# Side-chain substitutions at the interface of an antibody Fv and a FlbD family protein

The target is a flagellar FlbD family protein from Planctomycetota: MIRLTRLNGDEFVVNADLIRFVERRPDTYITLTTSERVIVRETLEEVVRRSLAWARAVRMTASVDAPFTRDSPSAAEPDSAPDRLPA

The starting binder is an antibody Fv: VH: EVQLVQSGAEVKKPGESLKISCKGSGYSFTGYDIGWVRQMPGKGLEWMGIIFPKSSYTRYSPSFQGQVTISADKSITTAYLQWSSLKASDTAMYYCARIDTFNLRDSNLLWGQGTLVTVSS VL: DIVMTQTPLSSPVTLGQPASISCRSSQSLQDSDGKNLLSWLQQRPGQPPRLLIYEASKRESGVPDRFSGSGAGTDFTLKISRVEAEDVGVYYCMQTYPLLRTFGGGTKVEIK

In silico complex, binder last:
């Protein structure tokens, strides 16, 4: 989920996985998978940055690989690669 | 009834100020935006600018930037178009239009009845 | 700004005959989702404009089906299948692609 601001100043939260297109014309337009469109105050670059930051945050909270420790009990620690953020 | 009602015709002299109004009724005024359109005598339509009444955020077409002021008073559901110093070339019909930039819907475009502004010596 | 060019400037038509109006934009009006963001307006004598067509081909509620829109990208057409006396007026195309609209120069439809 990422926080964005409508052109009129209203804040909203959108599931980044539902974004199909982000375009500059010259305002930033977001087209959702439903074909609904919204104009936001954030730049195209900021929308991308927030989407990436969220994707990274989801992966970090889904699992954590053990650091190189002197005595990792888990030679058997599970693979920590997370699935993608749920929709 | 959903409507935009504009203020009456104006006859002015060059150099005078003027503020014309567009009152929305029958709908949530802050749920939509108001655009202003000029039509000079015998000419086509020209988009002047848009206001978002909830925040008073305003965007002008380049040829009108600095030439007019668009404002709104949401407490009385009214948008305004204003000149600080009229010119003879400001003689035109002025329309307000309600547009939906919140949902980006091009349907249900609502127009005011127009305000004729005449500027002459 | 997106420049909109309309032809013809004037379209005298015999009552009951078709009329066709063309509109060309300086840039594509097709968004990434394939929608064509072009509207057609009618202005009857002494009246404010009225929306006829949006998204190139969708009729506004209450608009007779003798009005139809077509086209994509940069080239659009409004057709009136059988012109009636009440169709006299000036027709404008209007792009709605960016926030700030621009209009074509207008086409006057009149009965000859």

Binder residues are marked HC (heavy chain) or LC (light chain) and numbered sequentially along each chain; unmarked residues belong to the target. All structures and binding changes come from computational prediction, and none is measured.

The site spans several strands and their adjoining loops. It presents basic residues (Arg6, Arg20, Arg25, Arg37, Arg41), acidic ones (Asp10, Glu23, Asp27) and nonpolar or aromatic surface (Leu7, Phe21, Tyr29, Val38, Ile39). Initially, the second HC loop meets Leu7, Asn8, Asp10 and Asp27, while the third sets HC Leu104 against Tyr29, Arg37, Val38 and Ile39. The LC reaches toward Arg20, Phe21, Glu23 and Arg25. Each variant is built on and compared with the reference, the best design so far, beginning with the starting binder.

## 1. HC Arg59 and LC Asp31

If HC arginine 59 is changed to threonine and LC aspartate 31 to serine, the binder is predicted to bind far worse. The original residues form salt bridges with Asp27 and Arg37, respectively. Short neutral side chains cannot replace these, a plausible reason why the variant has no reliable placement on the target.

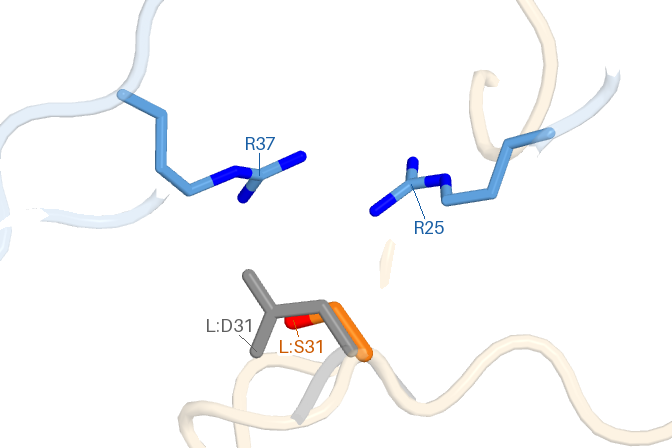
LC aspartate 31 to serine beside Arg25 and Arg37, with the old side chain gray, the new one orange and target residues blue. Here and below, any dashes link polar atoms that lie close in one sampled model; the text goes by what most predictions agree on, which may be fewer bonds.

## 2. HC Arg59 and LC Asp33

After substitution of HC arginine 59 to lysine and LC aspartate 33 to tyrosine, predicted affinity is far lower. LC Asp33 pairs with Arg20 and hydrogen-bonds to Ser35, and tyrosine trades its charge for bulk. Lysine stays positive but may reach Asp27 less well. The binding geometry is uncertain, and either change could be responsible.

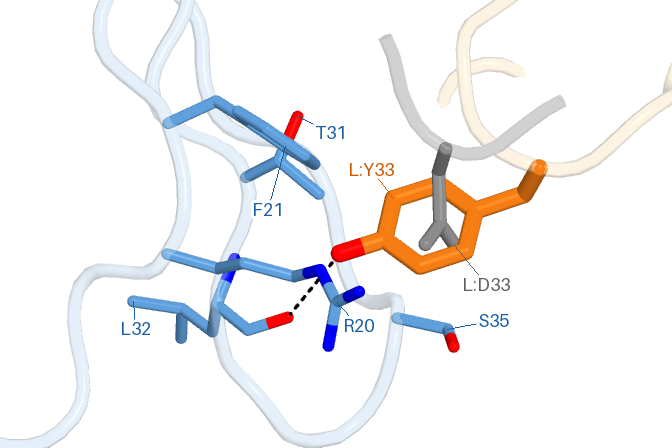
LC aspartate 33 to tyrosine among Arg20, Phe21, Thr31 and Ser35.

## 3. HC Tyr57 and HC Leu104

The binder bearing HC tyrosine 57 to aspartate and HC leucine 104 to phenylalanine underperforms the reference in the prediction. No dependable arrangement emerges. Aspartate probably suits Leu7 less well than the tyrosine ring does, and phenylalanine may crowd the surface formed by Tyr29, Arg37, Val38 and Ile39.

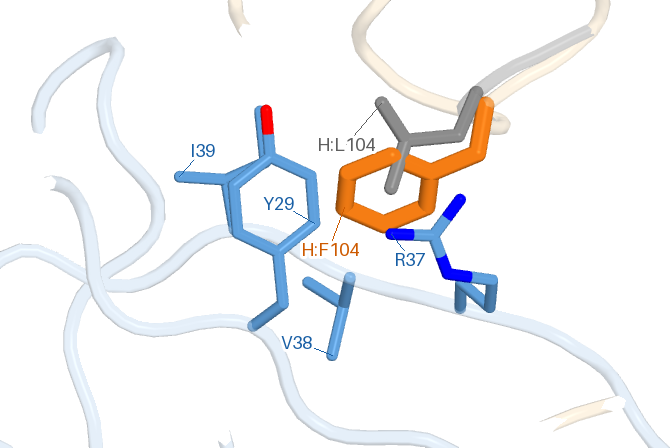
HC leucine 104 to phenylalanine, laid onto the reference pose, with Tyr29, Arg37, Val38 and Ile39.

## 4. HC Arg59 and LC Tyr97

Given HC arginine 59 to tyrosine and LC tyrosine 97 to glutamate, the binder is expected to bind far worse. The substitutions remove the charge that pairs with Asp27 and the ring that lies against Arg25. Glutamate could in principle attract Arg25, but the complex is too uncertain to show this.

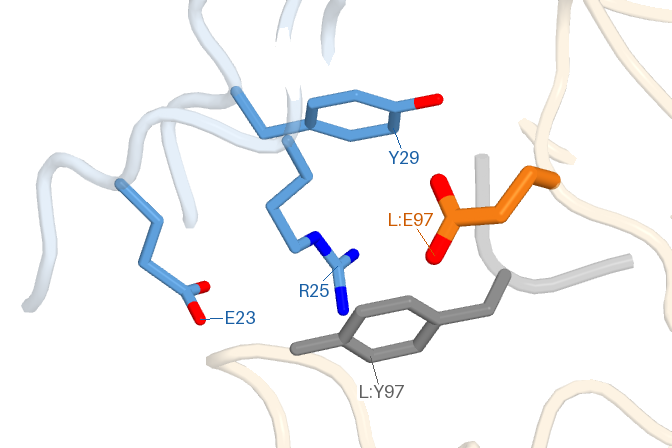
LC tyrosine 97 to glutamate, superimposed on the reference pose, near Glu23, Arg25 and Tyr29.

## 5. HC Phe102 and LC Asp31

If HC phenylalanine 102 is changed to glutamate and LC aspartate 31 to tyrosine, modelled binding weakens. HC Glu102 exchanges packing and a backbone hydrogen bond with Arg6 for a salt bridge, and also bonds to Asn8. LC Tyr31 gives up the Arg37 salt bridge to lie against Arg25, Tyr29 and Arg37, while LC Asp33 switches from Arg20 to Arg37. The new contacts apparently fail to repay those lost.

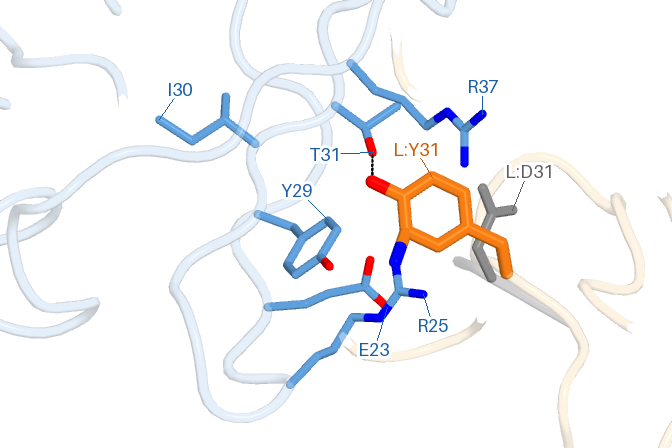
LC aspartate 31 to tyrosine with Arg25, Tyr29, Thr31 and Arg37.

## 6. HC Phe52 and LC Pro98

After substitution of HC phenylalanine 52 to tyrosine and LC proline 98 to glutamine, predicted affinity is higher. HC Tyr52 keeps the contacts with Leu7 and Asn8. LC Gln98 rests against Pro26, which the proline only grazes, and LC Leu99 gains contact with Asp27. Closer seating of this loop may outweigh losses elsewhere, including the hydrogen bond from LC Asp33 to Ser35, although neither substitution is tested alone. Both carry forward into the new reference.

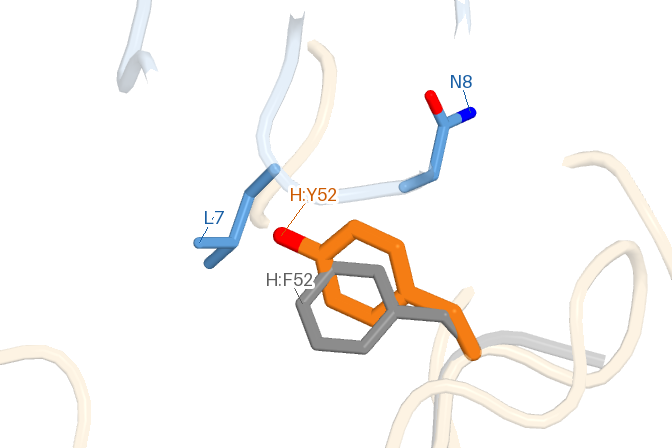
HC phenylalanine 52 to tyrosine beside Leu7 and Asn8.

## 7. HC Gly31, HC Tyr57, HC Phe102 and LC Asp33

The variant bearing HC glycine 31 to serine, HC tyrosine 57 to arginine, HC phenylalanine 102 to glutamate and LC aspartate 33 to alanine is predicted to underperform the reference. HC Arg57 brings positive charge close to Arg41, and alanine forfeits the Arg20 salt bridge, both likely costs. HC Glu102 bonds to Asn8 but loses the packing on Arg6. HC position 31 makes no lasting contact either way.

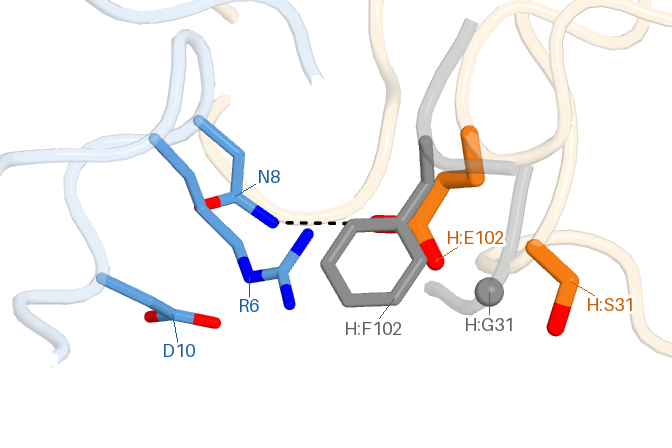
HC phenylalanine 102 to glutamate and HC glycine 31 to serine, with Arg6, Asn8 and Asp10.

## 8. HC Tyr52, HC Leu104, LC Lys35 and LC Glu55

Given HC tyrosine 52 to tryptophan, HC leucine 104 to arginine, LC lysine 35 to tryptophan and LC glutamate 55 to glutamine, the binder is expected to bind far worse. In the reference, both LC residues merely brush Arg37, whereas HC Leu104 packs against it. An arginine there could repel Arg37, though the variant cannot be placed with confidence.

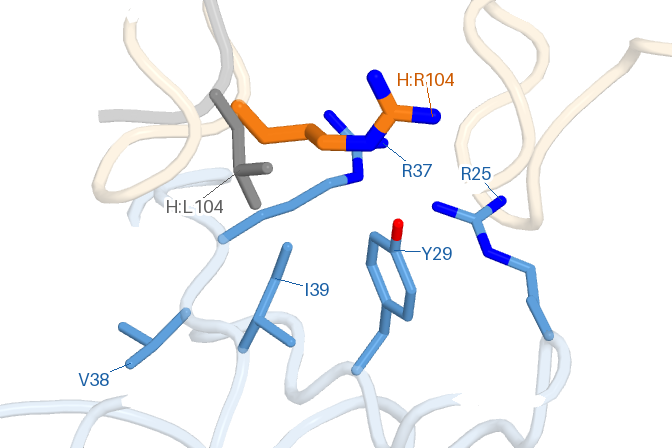
HC leucine 104 to arginine among Arg25, Tyr29, Arg37, Val38 and Ile39.

## 9. HC Tyr57, HC Leu104, LC Asp31 and LC Ser32

If HC tyrosine 57 is changed to glutamate, HC leucine 104 to glutamine, LC aspartate 31 to serine and LC serine 32 to arginine, computed binding falls sharply. Both HC packing residues become more polar, LC position 31 loses the charge that pairs with Arg37, and the serine bonded to Glu23 disappears. Without a trustworthy structure, these remain possible causes only.

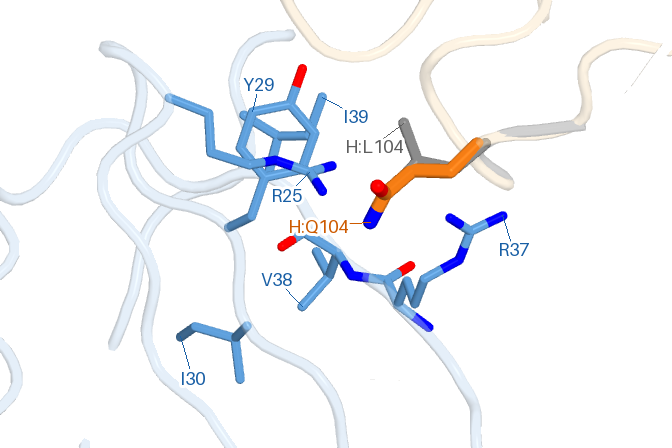
HC leucine 104 to glutamine near Tyr29, Arg37, Val38 and Ile39.

## 10. HC Tyr52, HC Ser55, HC Tyr57 and HC Thr101

After substitution of HC tyrosine 52 to tryptophan, HC serine 55 to aspartate, HC tyrosine 57 to aspartate and HC threonine 101 to phenylalanine, predicted affinity is much lower. The new geometry is unresolved. Added bulk and charge may disturb the packing around Leu7 and the hydrogen bond from HC Ser55 to the Asn8 backbone.

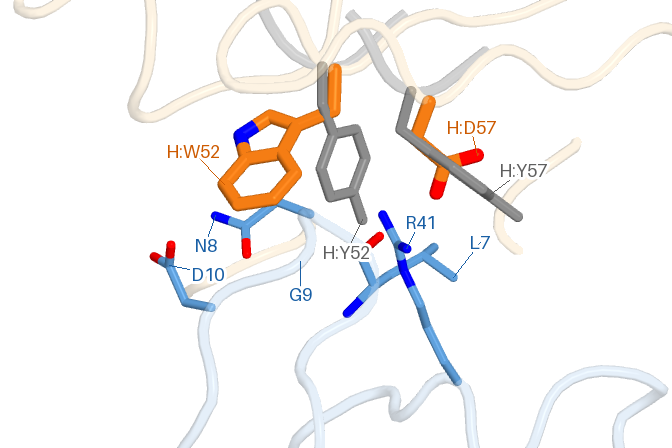
HC tyrosine 52 to tryptophan and HC tyrosine 57 to aspartate, laid onto the reference pose, with Leu7, Asn8, Asp10 and Arg41.

## 11. HC Ser55, HC Tyr57, LC Tyr97 and LC Leu99

The binder bearing HC serine 55 to threonine, HC tyrosine 57 to leucine, LC tyrosine 97 to tryptophan and LC leucine 99 to threonine falls far short of the reference in predicted binding. HC Tyr57 and LC Leu99 both contact Leu7, and LC Tyr97 lies along Arg25. No charge changes, so altered shape may be the problem, but no reliable complex confirms it.

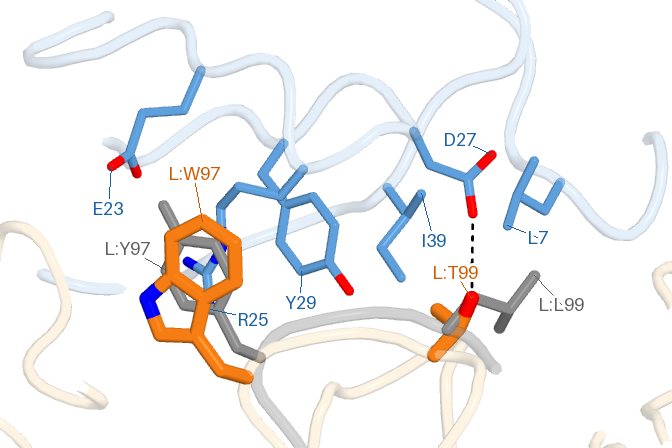
LC leucine 99 to threonine and LC tyrosine 97 to tryptophan near Leu7, Arg25, Asp27 and Tyr29.

## 12. HC Leu104, LC Ser32, LC Asp33 and LC Tyr97

Given HC leucine 104 to tryptophan, LC serine 32 to phenylalanine, LC aspartate 33 to glutamate and LC tyrosine 97 to glutamate, the binder is expected to bind much more weakly. The side chains facing Ile39, Glu23 and Arg20 all grow, while Arg25 loses its aromatic partner. Crowding could explain the absence of a convincing bound arrangement.

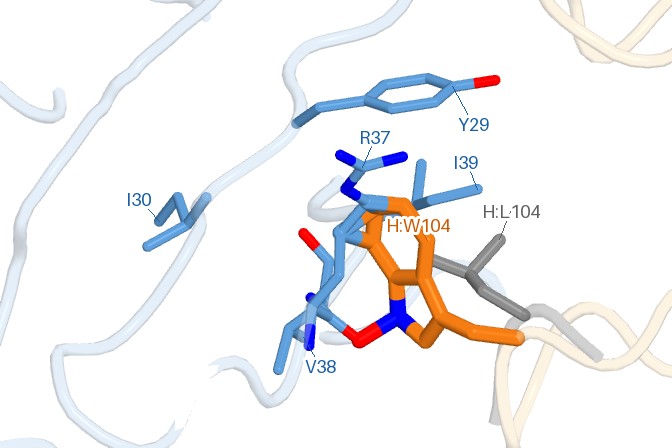
HC leucine 104 to tryptophan with Tyr29, Arg37, Val38 and Ile39.

## 13. HC Arg59, HC Leu104, LC Ser32 and LC Glu55

If HC arginine 59 is changed to threonine, HC leucine 104 to tyrosine, LC serine 32 to threonine and LC glutamate 55 to isoleucine, predicted binding is far worse. The new contacts cannot be read reliably, but two suspected liabilities recur: loss of the Asp27 salt bridge and a ring at HC position 104.

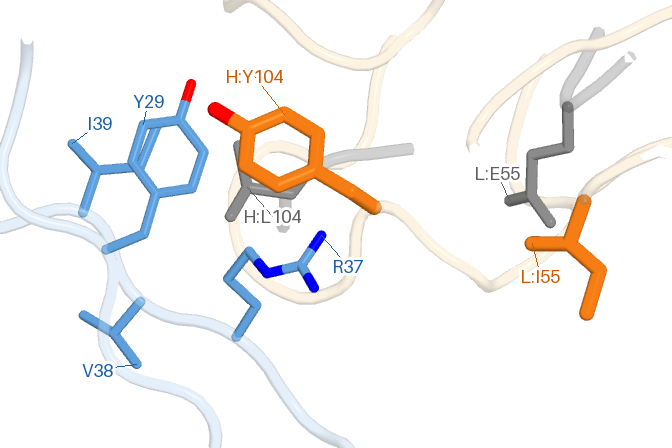
HC leucine 104 to tyrosine and LC glutamate 55 to isoleucine beside Tyr29, Arg37, Val38 and Ile39.

## 14. HC Leu104, LC Asp31, LC Leu37 and LC Leu99

After substitution of HC leucine 104 to isoleucine, LC aspartate 31 to asparagine, LC leucine 37 to tyrosine and LC leucine 99 to isoleucine, computed affinity is lower. HC Ile104 preserves the leucine's contacts, and LC Tyr37 hydrogen-bonds to Arg37. However, LC Asn31 trades the Arg37 salt bridge for a hydrogen bond to Arg25, LC Asp33 releases Arg20, and LC Ile99 lacks the backbone bond to Tyr29. Neutral hydrogen bonds seem insufficient compensation.

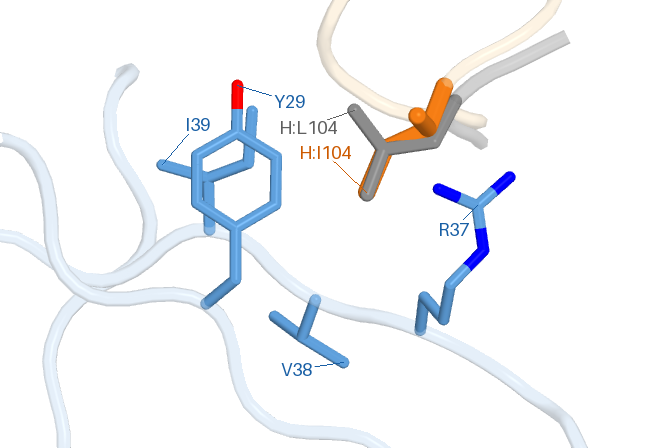
HC leucine 104 to isoleucine against Tyr29, Arg37, Val38 and Ile39.

## 15. HC Tyr52, LC Ser32, LC Leu37 and LC Arg101

The binder bearing HC tyrosine 52 to phenylalanine, LC serine 32 to leucine, LC leucine 37 to aspartate and LC arginine 101 to tyrosine is predicted to outperform the reference. LC Asp37 forms salt bridges with Arg25 and Arg37, which the leucine scarcely reaches. This is a plausible source of the gain, though it is not isolated. LC Leu32 still meets Phe21 and Glu23 without the serine's hydrogen bonds, HC Phe52 retains Asn8, and LC position 101 makes no steady contact before or after. All four substitutions pass into the new reference.

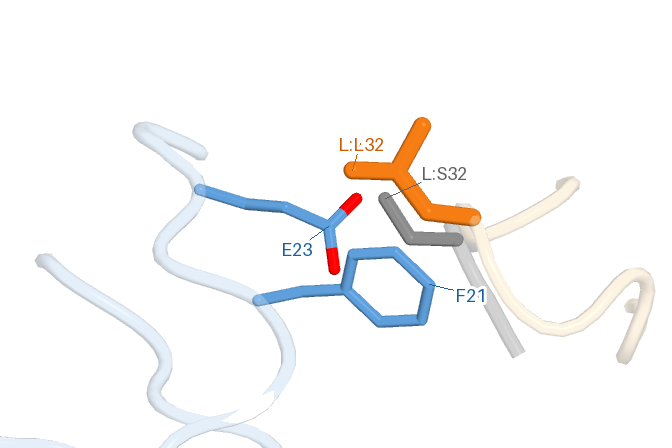
LC serine 32 to leucine beside Phe21 and Glu23.

## 16. HC Thr101, HC Leu104, LC Asp31 and LC Asp37

Given HC threonine 101 to tryptophan, HC leucine 104 to aspartate, LC aspartate 31 to histidine and LC aspartate 37 to arginine, the binder is expected to bind far worse. Both acidic partners of Arg37 disappear, one replaced by a like charge, and a carboxylate takes the leucine's packing position. Repulsion and lost packing are reasonable inferences, although the bound structure is uncertain.

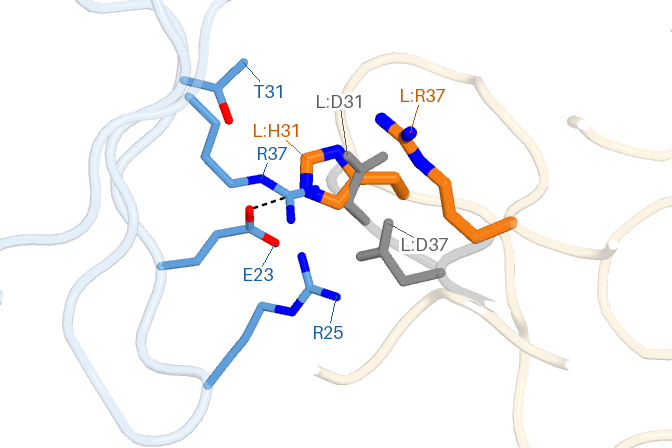
LC aspartate 31 to histidine and LC aspartate 37 to arginine with Glu23, Arg25, Thr31 and Arg37.

## 17. HC Phe52, HC Lys54, LC Asp37 and LC Gln98

If HC phenylalanine 52 is changed to serine, HC lysine 54 to arginine, LC aspartate 37 to glutamine and LC glutamine 98 to glutamate, modelled binding is worse. The HC replacements keep their contacts with Asn8 and Asp10. LC Gln37 offers only a hydrogen bond to Arg37 in place of the salt bridges, and LC Glu98 keeps Pro26 but loses Arg25. A looser hold on these arginines may outweigh new HC packing on Phe12 and Ile39.

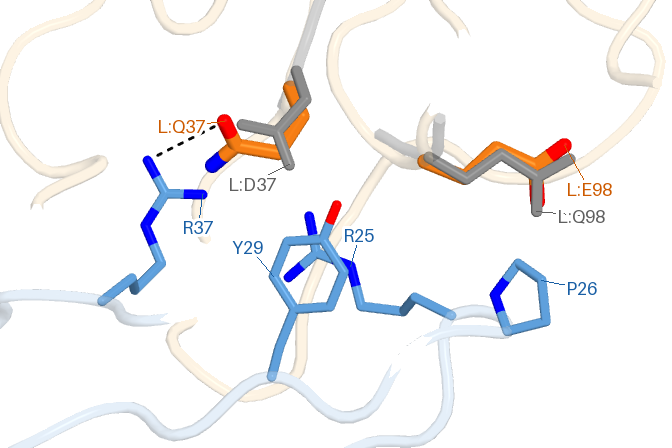
LC glutamine 98 to glutamate and LC aspartate 37 to glutamine near Arg25, Pro26, Tyr29 and Arg37.

## What the target asks of a binder

The best design overall is variant 15: VH: EVQLVQSGAEVKKPGESLKISCKGSGYSFTGYDIGWVRQMPGKGLEWMGIIFPKSSYTRYSPSFQGQVTISADKSITTAYLQWSSLKASDTAMYYCARIDTFNLRDSNLLWGQGTLVTVSS VL: DIVMTQTPLSSPVTLGQPASISCRSSQSLQDLDGKNDLSWLQQRPGQPPRLLIYEASKRESGVPDRFSGSGAGTDFTLKISRVEAEDVGVYYCMQTYQLLYTFGGGTKVEIK

It differs from the start by LC Leu32, LC Asp37, LC Gln98 and LC Tyr101, since HC position 52 has returned to phenylalanine. It is predicted to bind far better than the starting binder, with moderate confidence in the interface.

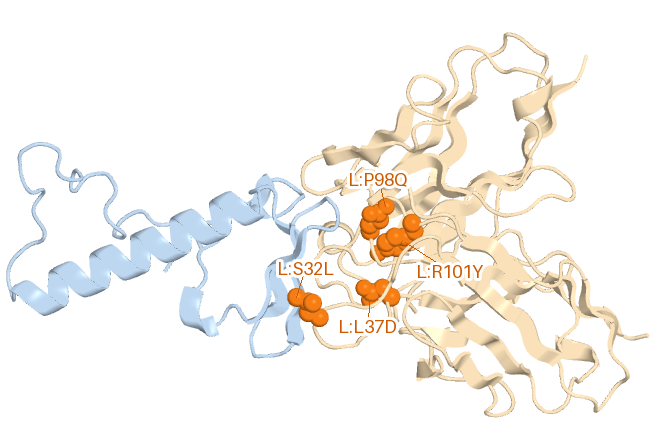
The final complex, with the target pale blue, the binder pale orange and side chains that differ from the start as orange spheres.

The predictions favor matched charges: aspartates at LC 31, 33 and 37 facing Arg20, Arg25 and Arg37, with HC Arg59 opposite Asp27 and a basic residue at HC 54 opposite Asp10. They also favor a medium aliphatic side chain at HC 104, against Tyr29, Arg37, Val38 and Ile39. Aromatic residues at HC 52, HC 102 and LC 97 cover Asn8, Arg6 and Arg25, respectively. HC Ser55 bonds to the Asn8 backbone, LC Gln98 meets Arg25 and Pro26, and LC Leu32 lies against Phe21 and Glu23.

Because substitutions always come in groups, individual preferences remain inferences. With that limit, the predictions argue against removing the LC aspartates, replacing HC Arg59 or HC Tyr57, adding positive charge beside the target's arginines, and placing an aromatic, polar or charged side chain at HC 104.